The target was a DUF2490 domain-containing protein from Methylotenera.

Target sequence: MIVWYVLKNTLLINAVLLSVITNAYAETIEDGRAWLNLTLTGALPAENWRWYAELQPRLREEGSHLDQVLLRPAIYYNLTKQSSVWAGYAHVITHPAGKSAFDEHRLWQQYLYQFSPVGDLAIQSRTRLEQRFIENSDDTGYKLRQMFRVMMPSGIDSRLSWVLYDEYFINLNQTDYGAQKGFDQNRAFVGANWTITPQAKFEFGYLNQHVKTKHADLVNHVLSSTFNFSF

Starting nanobody, numbered sequentially rather than by an antibody scheme: QLQLVESGGGLVQPGGSLRLSCEASGFTFSNYIMYWYRQAPGKQRELVAFILSDGEADYADSVKGRFTISRDNAKNTVYLQMNSLRPEDTAIYYCAKDYDNFGPGLLYWGKGTPVTVSS

Predicted complex (target, then binder):
């Protein structure tokens, strides 16, 4: 019952998202990608303060080449049982096809909120503001990201849950490295989450990444795998 | 409305026993892993034990052999039997369920039930 409800609604949500995106854009460039993500969290000595670290290699061209590596540390404070505020940094190295690798640095602030459940649906909102500094560029890019994530138990095994999330990216300014004010990209994810231990979770699934550019839009079909460790 | 209500805490002498209970409502209890956590004064909250919906359980090393977690899915209740209690087991004990604790996610738990082990 619950599995069918999740699958039906997941298919409907993805069909609506794809139809809205594809109807808005006449031409697209498509690629197959793989994103691997390792996240670690743990306590700091001060009450309600925690640290976070993330390492994410990303592969392009059906997994044949390294596209990016992200290293993303942060600290966060639990304001309530349902909310936290974050400050972090990211170092991103991008390996474009046929060009030299380049560096990007980010500062970011985030608000994370876990809604009270609706039935067995766990709903999470993540709002992130980023300041992006790209190598050989004078302009700072300001980007707003909003994610909504839904998780529900599978009903088959208590370690297995279904996951759906959508994340929307908006550029707050234009930059000399090509960012255009307004809509930047959308990410839609459908997958499963497995509890290995209370401290170790594995999530994998399909992520559709739609990136707006001045020219043809990019549509990346991503196999996404994440290991999460909480200490 | 989601609720986790812990009970059964109290004052006990070293070597004694207590049984904690947690009554759950507002969700399909049998679909979730249930947890016991504890927090001693001045320390971070730590996992004590967890139990899958089918009864499979595991424990922190510090309590293995002394504590037993169990559940009754018909009563929407999870239990923690604590035997051979030591002063270092003194803490507030919290029942918890997964909300969405993937990545930097948040756990849901109640107000807790205090346990004091003292002569």

Every structure and binding effect described here was predicted by computation, not measured.

With p.Thr28Gly, the modelled complex seemed more loosely bound than the starting one. Thr28, in the binder's CDR1, had hydrogen-bonded to target Asp120 through both backbone and side chain. Glycine kept only the backbone bond, and binder Tyr32 also lost its bond to Asp120. The missing hydroxyl, or a more flexible loop, may have been responsible. The starting design remained the incumbent, the best so far.

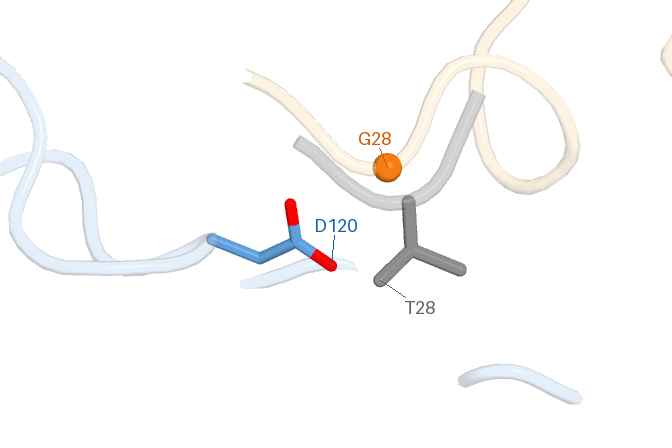
The p.Thr28Gly site beside target Asp120, with old side chains in gray, new in orange and target residues in blue. In every panel, a dashed line is a polar contact in that particular model; the text counts only contacts that most of the models share.

For this binder, p.Leu52Ile was predicted to hinder binding. Either isomer at this CDR2 position rested against target Arg159, while binder Asp100 stopped packing against target Arg149. These small changes did not clearly explain the loss, and the mutation was dropped.

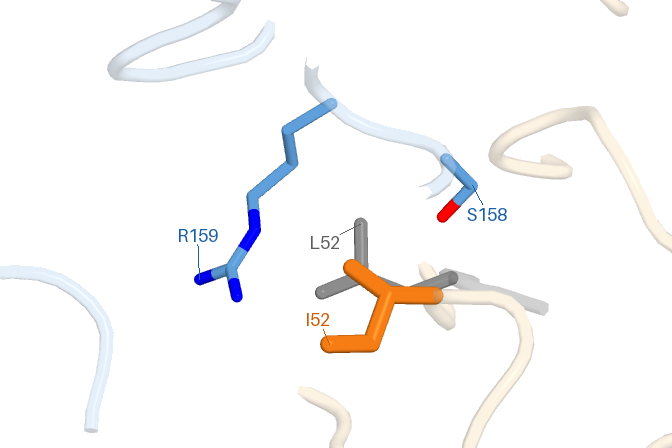
The p.Leu52Ile site with target Ser158 and Arg159.

With p.Asn31Tyr, p.Ile33Leu and p.Asp100Asn, the binder appeared in the prediction to hold the target about as tightly as the incumbent did. In CDR1, Tyr31 kept the contact with target Pro153 and added Gly155, while Leu33 met the same partners as isoleucine. In CDR3, Asn100 stayed against target Met151 but, being uncharged, gave up the salt bridge to Arg149. That bridge was perhaps dispensable, although the mutations could have offset one another. None was kept.

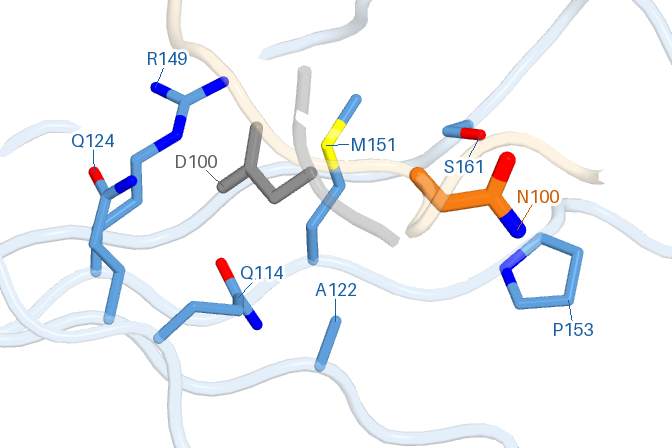
The p.Asp100Asn site with target residues including Arg149, Met151 and Pro153.

With p.Ser53Tyr, p.Tyr99Asn and p.Gly105Ser, the computed complex seemed far more loosely bound. Binder Tyr99 had lain against target Gln114 and Pro117 and bonded to the Phe115 backbone; the smaller asparagine made only a hydrogen bond to Gln114. Binder Tyr53 traded serine's side-chain bond to target Ser158 for packing there and a bond to the Ile156 backbone. Binder position 105 had no lasting contact before or after. Binder Tyr32 also lost hold of target Asp120. No single mutation could be blamed, and the incumbent stood.

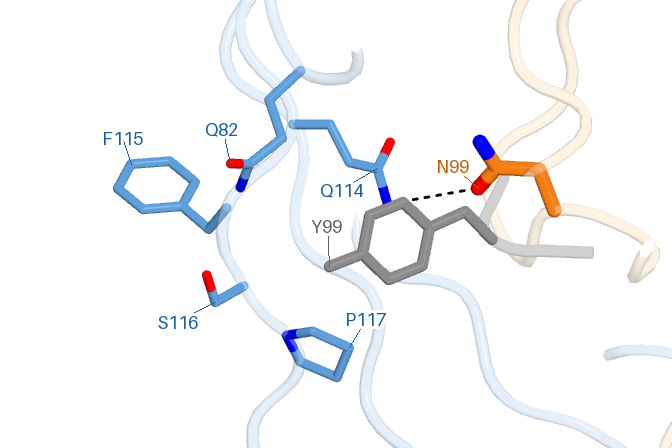
The p.Tyr99Asn site with target residues including Gln114, Phe115 and Pro117.

For this binder, p.Asp100Leu was predicted to help binding. The aspartate had paired with target Arg149 and touched Met151, whereas leucine settled against Met151, Met152 and Pro153. The binder shifted, bringing its Pro104 away from target Trp86 and onto Asn228, and losing hydrogen bonds to target Phe115 and Lys81. Covering the nonpolar patch was plausibly worth more than the salt bridge, since a charged group pays to shed its water. This design became the incumbent.

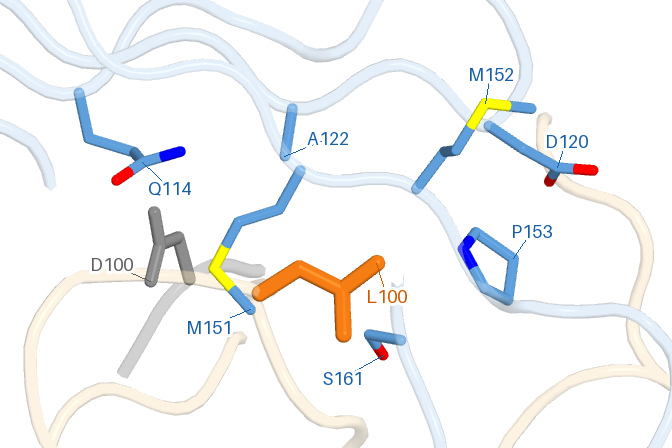
The p.Asp100Leu site with target residues including Met151, Met152 and Pro153.

With p.Leu100Ile, the modelled binder appeared to bind the target less tightly. Isoleucine retained target Met151 but lost Met152 and Pro153. Because it branches closer to the backbone than leucine, it probably fitted the patch less well, suggesting that shape mattered alongside hydrophobicity. Leu100 stayed in the binder.

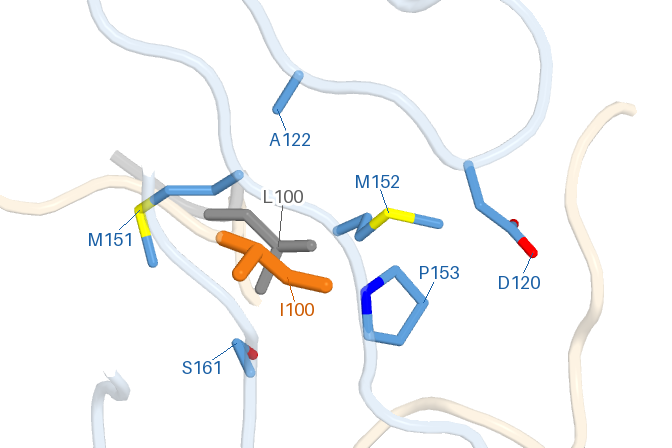
The p.Leu100Ile site with target residues including Ala122, Met151, Met152 and Pro153.

With p.Gly103Arg, the predicted complex seemed more tightly bound. The CDR3 glycine had only grazed target Asn228. Arginine reached toward target Tyr76, Ser84, Trp86, Leu112 and Lys201, though it touched each lightly. Nearby, the backbones of binder Tyr99 and Asn101 gained hydrogen bonds to target Gln114 and Lys201, respectively. The benefit may therefore have come partly from a better seated loop. The mutation was carried forward.

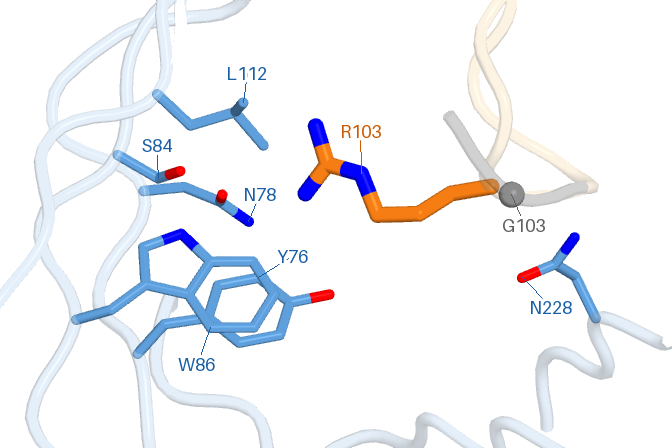
The p.Gly103Arg site with target residues including Tyr76, Trp86 and Asn228.

For this binder, p.Ile33His was predicted to hinder binding severely. In CDR1, Ile33 had nestled against target Ser158, Arg159 and Thr195. Histidine bonded to the Ser158 backbone but lost Arg159. The binder also shifted, losing the contacts of its Tyr32 and its Thr28 backbone with target Asp120, while its Asn31 and Asp54 formed new hydrogen bonds. A flat, polar ring apparently suited this site much less than an aliphatic chain, despite those bonds. The incumbent was retained.

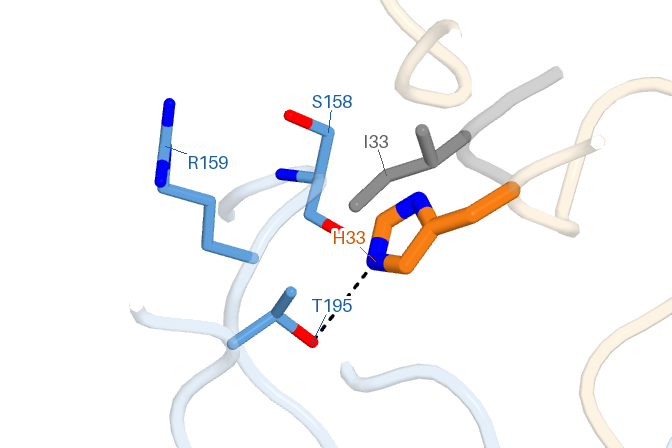
The p.Ile33His site with target Ser158, Arg159 and Thr195.

With p.Tyr32Phe, p.Ser53Gly and p.Phe102Ala, the binder was expected to bind about as tightly as before. Removing the hydroxyls at binder positions 32 and 53 cost hydrogen bonds to target Asp120 and Ser158. In CDR3, Phe102 had merely brushed its target neighbours, including Leu112 and Arg149, whereas Ala102 made a backbone bond to target Asn228. Binder Arg103 also bonded to target Tyr76 and leaned on Trp86. Gains and losses may have balanced, or each been small. The incumbent did not change.

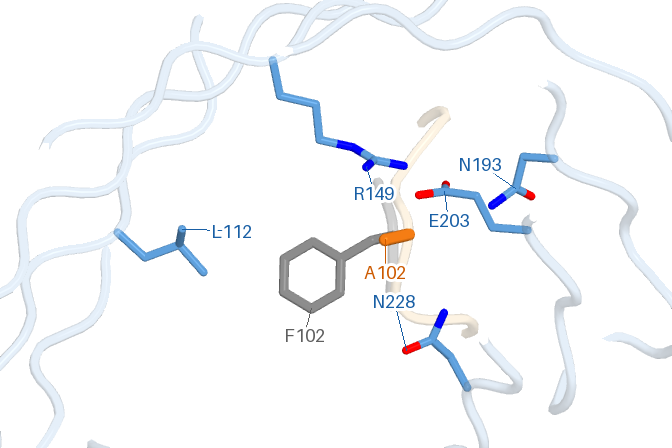
The p.Phe102Ala site with target residues including Leu112, Arg149 and Asn228.

With p.Tyr32Phe alone, the modelled complex seemed about as tightly bound. The ring still lay against target Asp120 and Pro153, and as its hydrogen bond to Asp120 disappeared, binder Asn31 supplied one. The tyrosine hydroxyl thus looked replaceable, but the mutation was not adopted.

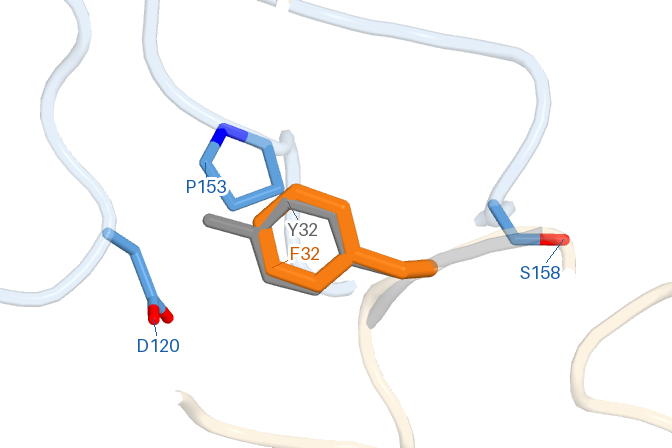
The p.Tyr32Phe site with target Asp120, Pro153 and Ser158.

For this binder, p.Phe102Ala alone was computed to be roughly binding-neutral. The ring's glancing contacts again gave way to a backbone bond with target Asn228, and binder Arg103 again settled onto target Trp86, while binder Tyr99 lost its backbone bond to target Gln114. The large side chain apparently brought little net benefit. The incumbent stayed as it was.

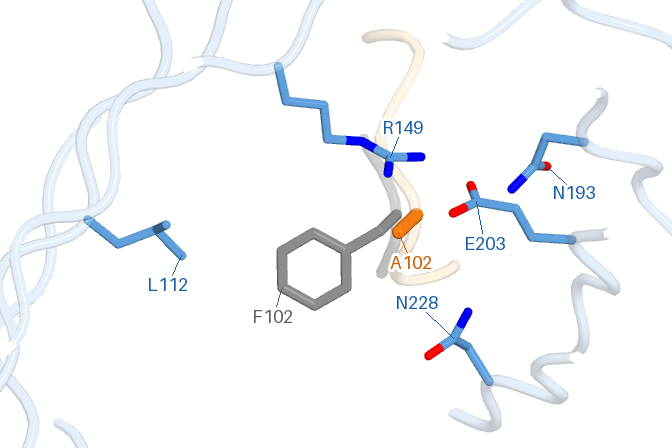
The p.Phe102Ala site with target residues including Asn193, Glu203 and Asn228.

With p.Tyr99Arg, p.Asn101Thr and p.Phe102Ala, the binder appeared in the prediction to bind the target more tightly. Its Arg99 gave up tyrosine's packing, kept the backbone bond to target Gln114 and reached the target Lys81 backbone with a hydrogen bond. Binder Tyr108 took over the contact with target Pro117. Binder Thr101 exchanged asparagine's bond to target Gln114 for packing against Gln124, while keeping its backbone bond to Lys201. Binder Ala102 bonded to target Asn228, and binder Arg103 engaged target Tyr76 and Trp86. Since alanine alone had been neutral, the gain presumably required at least one of the other mutations, whose effects could not be separated. All three entered the incumbent.

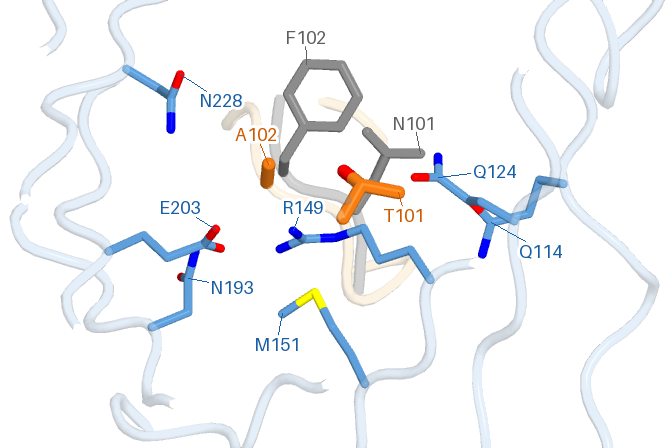
The p.Phe102Ala and p.Asn101Thr sites with target residues including Gln114, Gln124 and Asn228.

With p.Ile33Tyr, p.Phe50Leu and p.Ser53Asn, the computed complex seemed far more loosely bound. In the incumbent, Ile33 had packed against target Ser158, Arg159 and Thr195, while binder Phe50 covered target Pro198 and binder Ser53 bonded to target Ser158. The mutant could not be placed reliably, so its contacts offered no explanation. A ring at position 33 recalled the histidine design, but either CDR2 mutation could also have contributed. All were discarded.

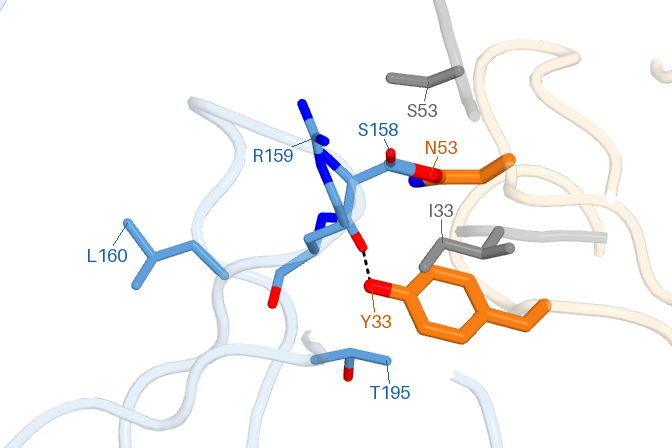
The p.Ile33Tyr and p.Ser53Asn sites with target Ser158, Arg159, Leu160 and Thr195.

For this binder, p.Tyr32Asn was predicted to be about neutral for binding. Tyrosine had bonded to target Asp120 and packed against it and Pro153; asparagine only skimmed Pro153 and Ser158. The contacts did not explain this tolerance, which suggested that even a well-connected residue could contribute little. The incumbent kept Tyr32.

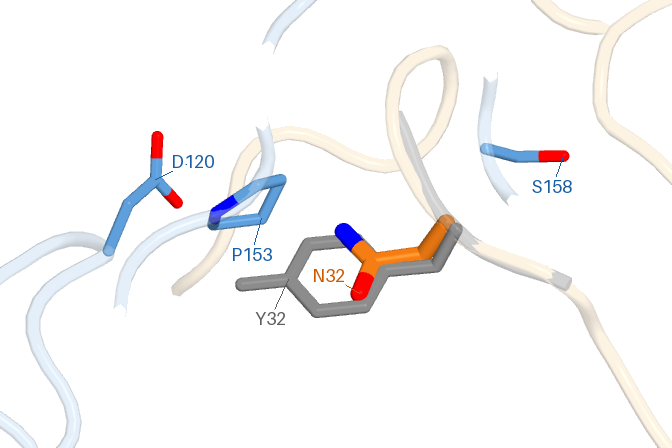
The p.Tyr32Asn site with target Asp120, Pro153 and Ser158.

The best design overall carried p.Tyr99Arg, p.Asp100Leu, p.Asn101Thr, p.Phe102Ala and p.Gly103Arg, all in CDR3, and was predicted to bind far better than the starting nanobody.

Final sequence: QLQLVESGGGLVQPGGSLRLSCEASGFTFSNYIMYWYRQAPGKQRELVAFILSDGEADYADSVKGRFTISRDNAKNTVYLQMNSLRPEDTAIYYCAKDRLTARPGLLYWGKGTPVTVSS

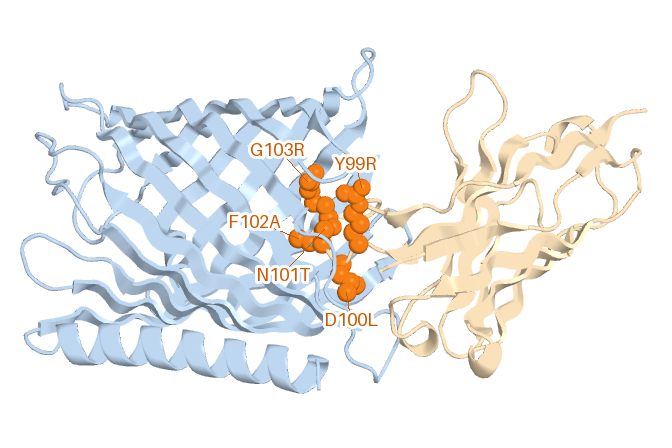
The final complex, with the target pale blue, the binder pale orange and the mutated side chains as orange spheres.

Against this target, the predictions favored a CDR3 that combined nonpolar packing with backbone hydrogen bonds. The clearest preferences were leucine at binder position 100, covering target Met151, Met152 and Pro153, and arginine at 103, which ultimately met target Tyr76 and Trp86. Binder Arg99, Thr101 and Ala102 were favored as a set, their backbones bonding to target Gln114, Lys201 and Asn228. The salt bridge from binder Asp98 to target Lys201 and the packing of binder Tyr35, Leu47 and Phe50 around target Pro198 were present at both start and finish, but were never tested individually.

Outside CDR3, the predictions favored keeping binder Thr28 for its hydrogen bonds to target Asp120, binder Leu52 beside target Arg159, and an aliphatic side chain at position 33 against target Ser158, Arg159 and Thr195. Binder positions 32 and 102 tolerated much smaller residues. The predictions argued against glycine at 28, isoleucine in place of leucine at 52 or 100, and histidine, or possibly other polar rings, at 33.